# An antibody Fv against nitrogen regulatory protein P-II 1

The starting design is an antibody Fv whose heavy and light chains meet over a loop of its target, nitrogen regulatory protein P-II 1. All structures and binding changes here are computed, not measured at the bench.

Target: MKKIDAIIKPFKLDDVREALAEVGITGMTVTEVKGFGRQKGHTELYRGAEYMVDFLPKVKIEIVVPDDIVDTCVDTIIRTAQTGKIGDGKIFVFDVARVIRIRTGEEDDAAI

Starting design: VH: QVQLVQSGAEVKKPGASVKVSCKASGYTFTDYYMNWMRQAPGQGLEWMGWIDSRRGFTTYADKFQGRVTFTLDTSISTAYMELSRLRSDDTAVYYCARTSLYDSDPIGAFDIWGQGTLVTVSS VL: DVVMTQSPLSLPVTLGQPASISCRSSQSLDESGEVIELHWYLQKPGQSPQLLIYLVSNRFSGVPDRFSGSGSGTDFTLKISRVEAEDVGVYYCMQGLGDTDTFGQGTKLEIK

Structure prediction before any mutation:
């Protein structure tokens, strides 16, 4: 099992959610986050006293999937979330040691 | 030296298709998106969409959705644009231009353009 | 799509005098919270477009310092401090908000 974390532009959330649903992914967790990266525009953006100006709103999507569909999910997220502009984000893929459904105690593949 | 060389001018009848090639040299082809633009005679520039040279994913401008197809041959560093069901108002010069996949200057801009390919659609 | 409106559409200028070209967007280009994707191109007679300014105010390599860009929100300006004969051509702004690119209609600069 793998956990996929995708940090994407906020306006792409609905498109990515719909595209993942089309490939069979219906469960996901979404977190509003702030990302730091290359800041462009004015000098004030990286010389200002406003530390918060260097962080930009992003959305983190988290899914846990069987190994055999990881590449399909990654490609789906890239195809749907990319704009060709800076700040398109990143995808992280993690090994998952255990998954446990809180309500039932079901584990691993039975829990997802 | 970095350059984009496009295929030669074409004359087509209404209802036909055209396929324009754009051959890249002097840089790593899979590090850039390839964009396509057109410019009707005496008119401004119009963005048609782009293709991700690494994965082959495409985005098409709404106006061309369903009529345009972008493809690649990475073995010869070449991008293709095919426009189908041609109309007389598709007469234009068609350009390819690259944009970096990476956060490197000039970010988001088209730094290298092809020489243009004139496509004439007439009865 | 974001509509880009340039003014003037025709700009006759005396050699050595300043020139100013305005570009206005139908919606704010600051909305993404990233960089402002606003670029300027020059198309000299019979040539492909060439990049002048990227991300509002950054001069591309080899572009003379008499060219400068500025603006924010919906209003952007390209300035030429002293027009030279080689500056003749059509100037285009381009926006990259979201996942589409849109050009202005162009400003033809001529020496009078």
């Amino acid at each position: 099992m793998k956990k996929i974390d995708a940090i994407i532009k906020p306006f792409k959330l609905d498109d990515v959610r719909e595209a993942l649903a089309e490939v069979g992914i219906t469960g996901m967790t979404v977190t509003e986050v702030k990302g730091f990266g290359r800041q462009k525009g004015h000098t004030e953006l990286y010389r200002g006293a406003e530390y918060m100006v260097d962080f930009l709103p992003k959305v983190k999507i988290e899914i846990v999937v069987p190994d055999d569909i990881v590449d399909t999910c990654v490609d789906t997220i890239i195809r749907t979330a990319q704009t060709g502009k800076i700040g398109d984000g990143k995808i992280f893929v993690f090994d998952v040691a255990r998954v446990i459904r809180i309500r039932t105690g079901e584990e691993d593949d039975a829990a997802i | 030296q970095v350059q984009l060389v496009q295929s030669g001018a074409e004359v087509k009848k209404p209802g036909a298709s055209v396929k324009v090639s754009c051959k890249a040299s002097g840089y790593t082809f899979t590090d850039y998106y390839m964009n396509w633009m057109r410019q009707a005679p005496g008119q401004g520039l119009e963005w048609m969409g782009w293709i991700d040279s690494r994965r082959g994913f495409t985005t098409y401008a709404d106006k061309f959705q369903g009529r345009v197809t972008f493809t690649l041959d990475t073995s010869i560093s070449t991008a293709y644009m095919e426009l189908s069901r041609l109309r007389s108002d598709d007469t234009a010069v068609y350009y390819c231009a690259r944009t970096s996949l990476y956060d490197s200057d000039p970010i988001g801009a088209f730094d290298i353009w092809g020489q243009g390919t004139l496509v004439t659609v007439s009865s | 799509d974001v509509v880009m409106t340039q003014s003037p559409l025709s700009l006759p200028v005396t050699l050595g005098q300043p020139a100013s070209i305005s570009c206005r967007s139908s919606q704010s280009l600051d909305e993404s919270g990233e960089v402002i994707e606003l670029h300027w191109y020059l198309q000299k007679p019979g040539q492909s477009p060439q990049l002048l300014i990227y991300l509002v105010s950054n001069r591309f390599s080899g572009v003379p310092d008499r060219f400068s860009g500025s603006g924010s929100g919906t209003d952007f300006t390209l300035k030429i401090s002293r027009v030279e004969a080689e500056d003749v051509g059509v100037y285009y702004c381009m926006q990259g908000l979201g996942d589409t690119d849109t050009f202005g209609q162009g400003t033809k600069l001529e020496i009078k």

Numbering is sequential along each chain, not by an antibody scheme. Antibody residues are marked heavy or light; unmarked residues are the target's.

The central target loop runs from Q82 to I86. Heavy Y33 and heavy D52 hydrogen-bond to Q82, light CDR3 engages K85, and both chains touch I86. On one flank, heavy R55 and heavy F57 lie against the helix bearing D75, I78 and R79. Elsewhere, light D99 pairs with K12 and light E34 with K58. Each candidate is compared with the parent, the best design so far.

## The central loop and its surroundings

With heavy W50Q + heavy S104T + light D101N, predicted affinity increases, and this candidate becomes the parent. Heavy W50 rested against Q82 and T83, whereas the glutamine hydrogen-bonds to the T83 backbone, plausibly a good match for an exposed loop. Heavy position 104 loses a faint touch on R38, and light position 101 gives up its salt bridge to K85. No single mutation can take the credit.

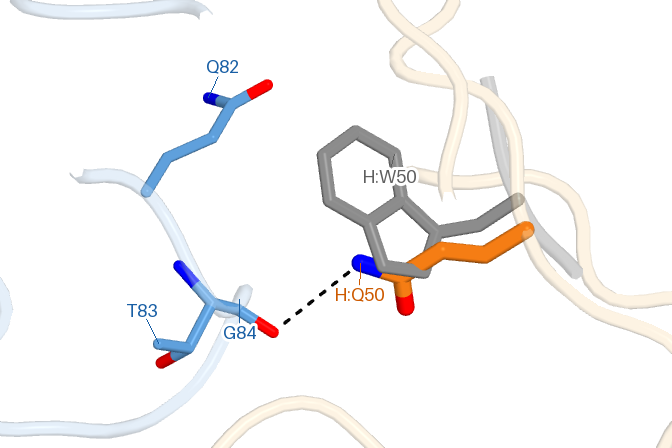
Heavy W50Q beside Q82, T83 and G84, with the old side chain gray, the new one orange and target residues blue. In every panel, a dashed line is a polar contact in that particular model; a bond that most other predictions lack is treated as absent in the text.

Light D30S is predicted to be harmless but no help, so the parent stays. Neither side chain makes lasting contact with the target.

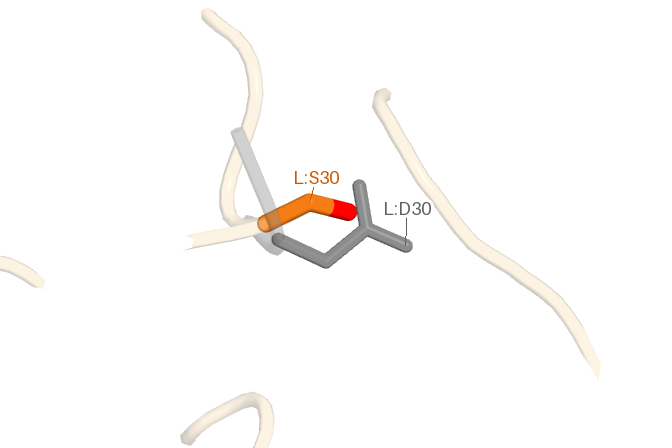
Light D30S, with no target residue close enough to draw.

Heavy Y33F + heavy F57D + light D99T is computed to be strongly unfavorable. The candidate cannot be placed reliably, so only the old contacts offer clues. It removes a hydroxyl at Q82 and the charge paired with K12, and replaces a ring on the helix with a carboxylate that D75 may repel.

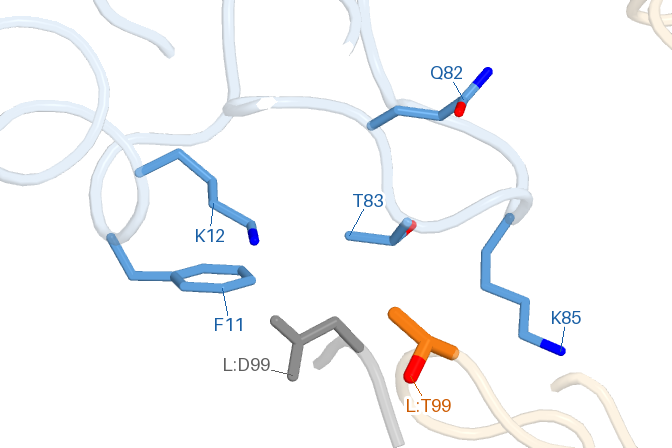
Light D99T with F11, K12, Q82, T83 and K85.

Heavy Y33F + light L97G + light G98P is expected to hurt, and its binding mode is uncertain. In the parent, heavy Y33 bonds to Q82, light L97 grazes K85, and the light G98 backbone bonds to K85. The missing hydroxyl or a reshaped light loop could be responsible.

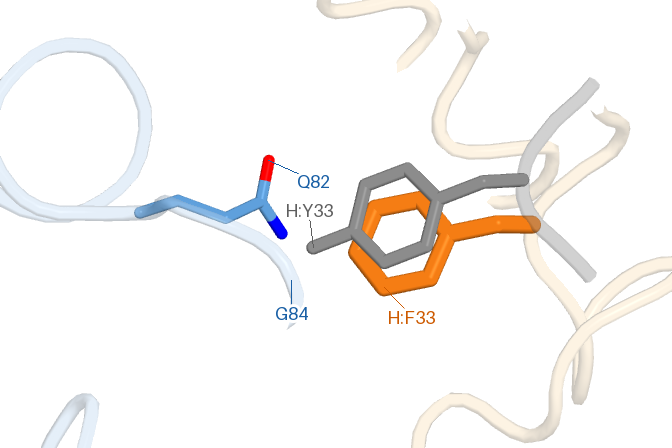
Heavy Y33F with Q82 and G84.

## The helix flank and light CDR1

Predicted affinity decreases sharply with heavy F57H + light E37R + light S57G, and no dependable complex emerges. Histidine is smaller and more polar than the phenylalanine covering the helix, and arginine puts positive charge where light E37 lay against K85. Either might cost more than changing light S57, which had no stable contact.

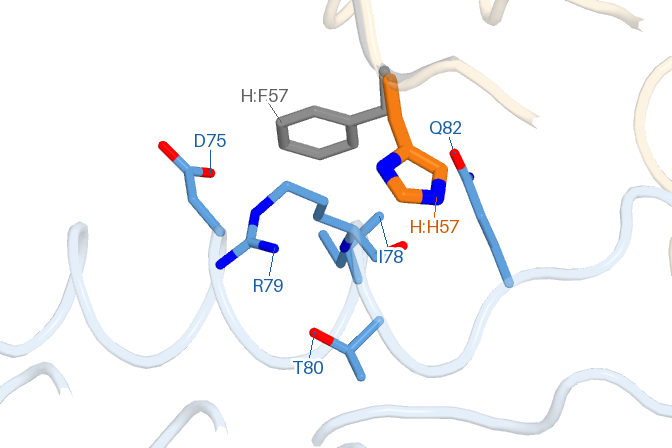
Heavy F57H, laid onto the parent's pose, with D75, I78, R79, T80 and Q82.

Heavy Q50S + heavy T104D + light V35T is computed to be neutral and is not kept. The serine loses the T83 backbone bond, the aspartate only brushes R38, and light T35 retains I86 but not Q39. Heavy D52 gains packing on Q82 and heavy I107 on K85, so the T83 bond seems dispensable or compensated.

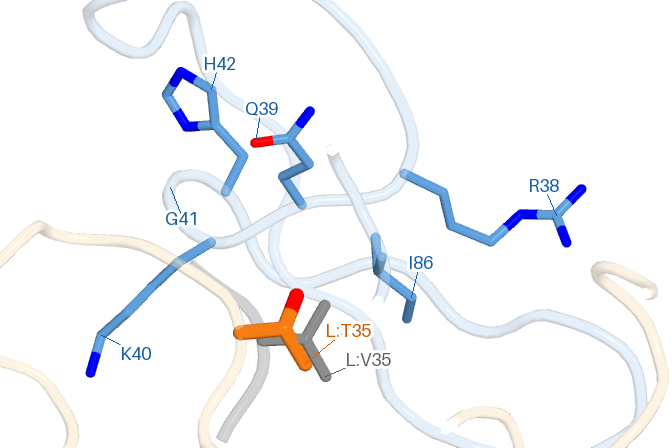
Light V35T with target residues R38 through H42 and I86.

Heavy I107W + light E34D + light E37Y is predicted to be very harmful, leaving the docking unresolved. Heavy I107 and light E37 sat against I86 and K85, respectively, where bulky rings may not fit. Light E34 pairs with K9 in this parent, and a shorter aspartate may not reach.

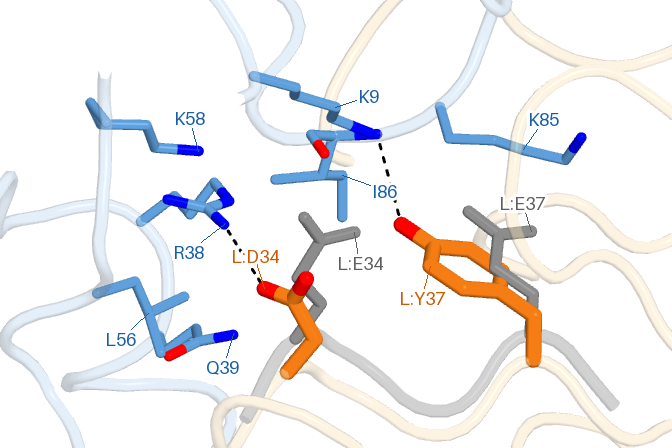
Light E34D and light E37Y with K9, L56, K58, K85 and I86.

For heavy Y33I + light E34K + light N101W, predicted affinity decreases. The new contacts are uncertain, but isoleucine cannot supply the tyrosine's hydrogen bond to Q82, and lysine reverses the charge facing K9. Tryptophan adds bulk where light N101 only skimmed K85.

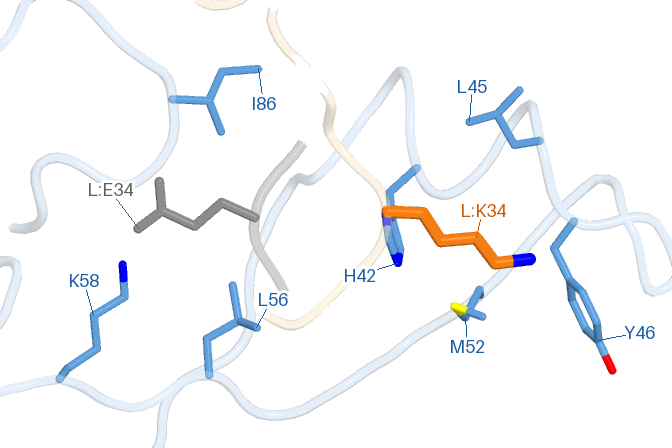
Light E34K, laid onto the parent's pose, with target residues including M52, L56, K58 and I86.

Heavy R55Y + light E34M + light T100D is expected to hurt badly and yields no trustworthy placement. It removes the charges that paired with D75 and K9, a plausible cause. It also alters light T100, whose backbone bonded to K85.

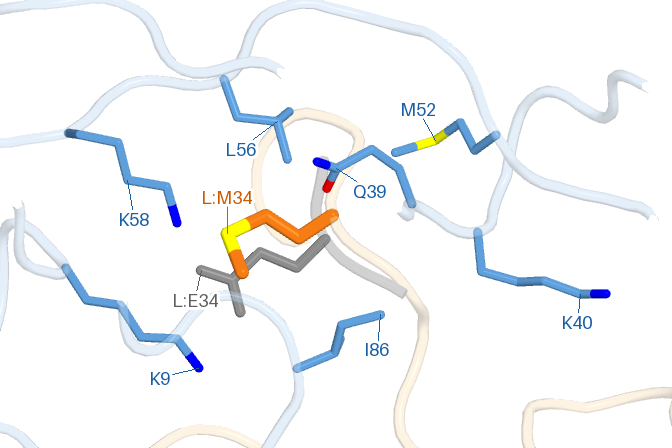
Light E34M with target residues including K9, Q39, K40, L56 and K58.

Light L29S is predicted to be helpful and is carried forward. Neither residue holds a target contact, so the effect is probably indirect, perhaps a resettling of light CDR1. Light E37 gains packing and a hydrogen bond to the backbone at I86, and light L55 also reaches I86. In exchange, light E34 leaves L56, light D99 leaves T83, and light G96 loses its backbone bond to K85.

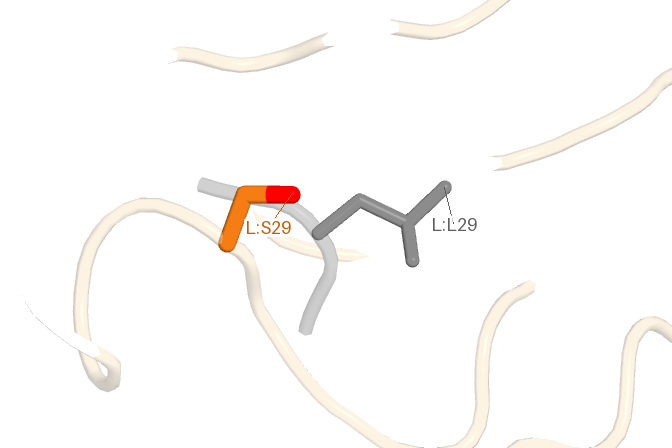
Light L29S, with no target residue within drawing range.

## Heavy CDR2 and the CDR3 loops

Heavy D52A + light G98W brings a large decrease in predicted affinity. Alanine loses the hydrogen bond to Q82, and tryptophan trades the K85 backbone bond for packing on F11. Heavy I107 also leaves R38. Added packing, including some on K9 and T83, apparently cannot repay these losses.

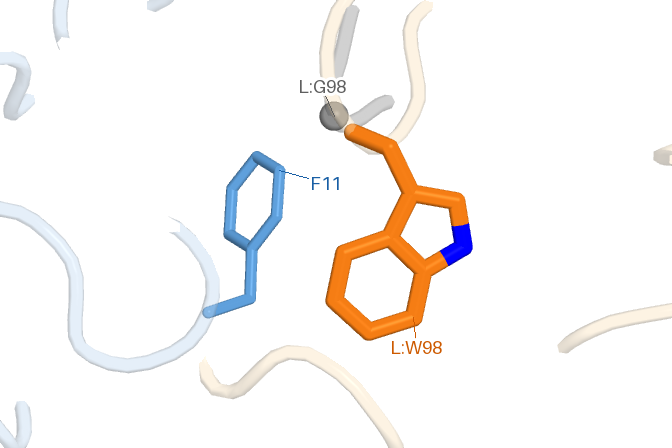
Light G98W with F11.

Heavy Y102L leaves predicted affinity about level and is not adopted. Neither side chain steadily engages the target, although light V35 loses its contact with Q39.

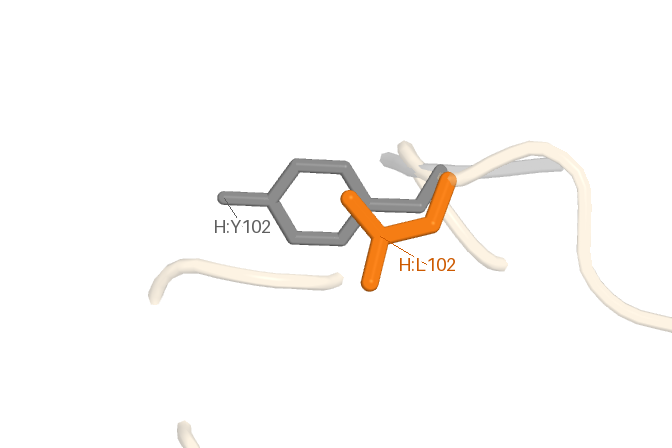
Heavy Y102L, with no target residue near enough to show.

Heavy G108A + light D30S is computed to be favorable and becomes the parent. The new methyl group rests on I86, where glycine had no steady contact, while light position 30 stays unengaged. Since light D30S alone was neutral in an earlier parent, the alanine is the likelier contributor. The gain comes despite heavy D105 losing a salt bridge to R38 and heavy I107 leaving R38 and I86.

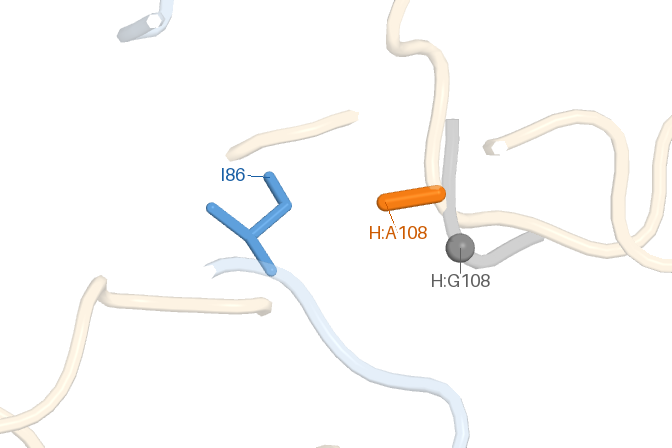
Heavy G108A with I86.

Heavy F57Q + light G33F + light T100Q is predicted to be severely harmful. Heavy F57 spanned D75, I78, R79 and Q82, but glutamine retains only R79. Light F33 turns a glancing contact with P57 into packing, and light Q100 preserves the K85 backbone bond, so lost helix coverage is the leading suspect.

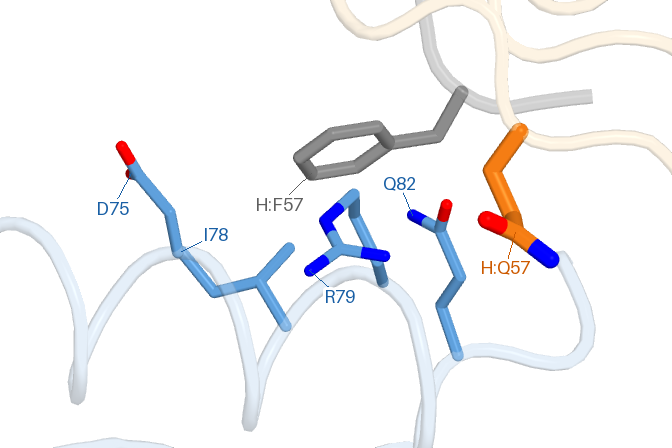
Heavy F57Q with D75, I78, R79 and Q82.

Heavy S100D + heavy L101M + heavy Y102L increases predicted affinity, and all three are kept. None has a steady target contact before or after. However, heavy D103 gains a salt bridge to K90, heavy P106 settles on I86, and heavy D52 packs against Q82, suggesting an adjusted heavy CDR3. Heavy Y102L was neutral alone earlier, and the other two cannot be separated.

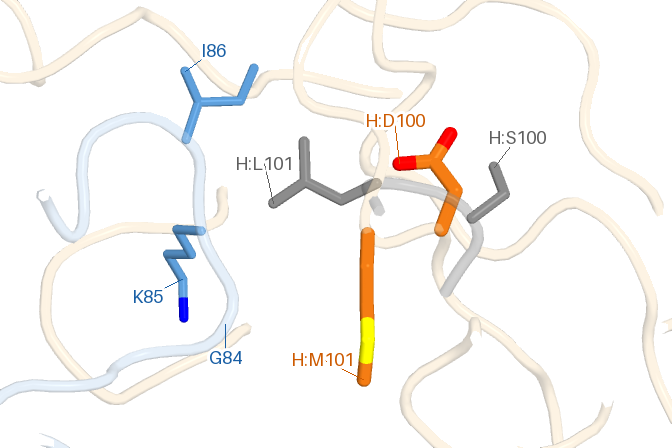
Heavy S100D and heavy L101M with G84, K85 and I86.

## The rim at I78, R38 and F11

Heavy F57Y is predicted to be harmless, without displacing the parent. Tyrosine covers I78, R79 and Q82 just as phenylalanine does, suggesting that their shared ring is what matters.

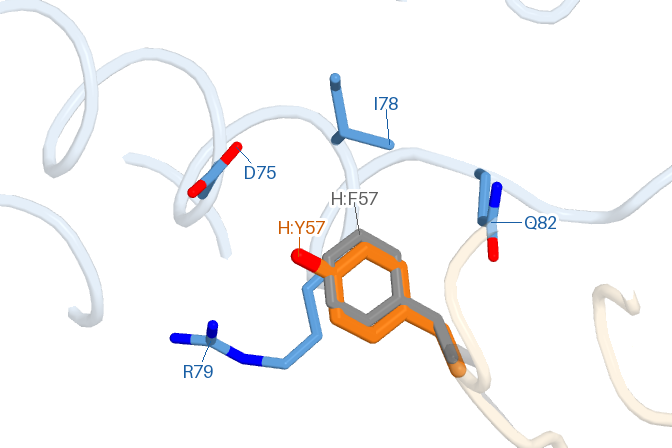
Heavy F57Y with D75, I78, R79 and Q82.

Heavy T104S + light G98H makes little computed difference, and the parent stands. Serine loosens the contact with R38, while histidine reaches F11 and, unlike the earlier tryptophan, keeps the K85 backbone bond. Glycine therefore seems not to be essential at light position 98.

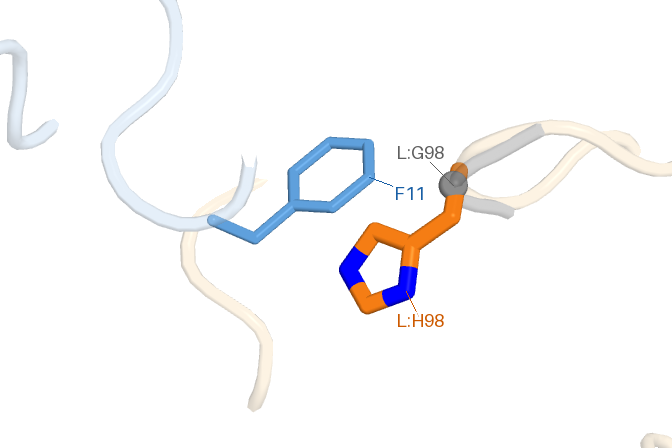
Light G98H with F11.

## What the target wants

The best design carries heavy W50Q + S100D + L101M + Y102L + S104T + G108A and light L29S + D30S + D101N. Its predicted affinity is far above that of the start, and its interface is modelled with confidence.

Final design: VH: QVQLVQSGAEVKKPGASVKVSCKASGYTFTDYYMNWMRQAPGQGLEWMGQIDSRRGFTTYADKFQGRVTFTLDTSISTAYMELSRLRSDDTAVYYCARTDMLDTDPIAAFDIWGQGTLVTVSS VL: DVVMTQSPLSLPVTLGQPASISCRSSQSSSESGEVIELHWYLQKPGQSPQLLIYLVSNRFSGVPDRFSGSGSGTDFTLKISRVEAEDVGVYYCMQGLGDTNTFGQGTKLEIK

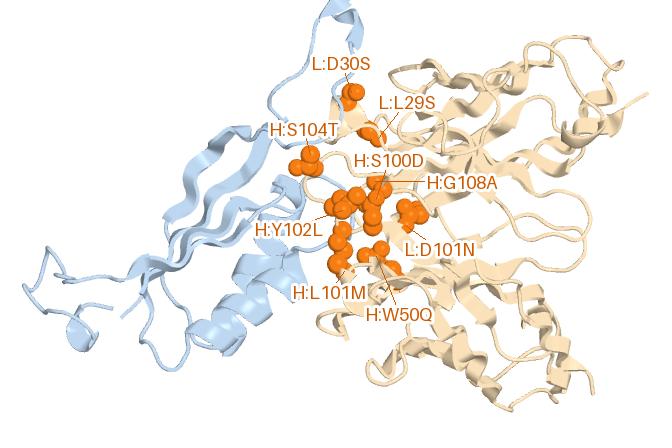
The final complex, with the target pale blue, the binder pale orange and side chains that differ from the start as orange spheres.

The predictions favor hydrogen bonds along the central loop: heavy D52 to Q82, the backbones of light G98 and light T100 to K85, and light E37 to the I86 backbone. Heavy Q50 bonds to T83 but appears more replaceable. Around I86 they favor compact nonpolar side chains, namely heavy P106, heavy A108, light V35 and light L55. On the helix they favor phenylalanine or tyrosine at heavy position 57, with heavy R55 facing D75. Acids suit the basic surroundings: light E34 at K9, light D99 at K12, and heavy D103 at R38 and K90. Loop positions without direct contacts, such as light 29, can also raise predicted affinity.

The predictions disfavor candidates that replace heavy Y33, heavy D52, heavy R55, light E34, light E37 or light D99, put smaller polar residues at heavy position 57, or put proline or tryptophan at light position 98. Each of these warnings comes from combined mutations, so the individual costs remain uncertain.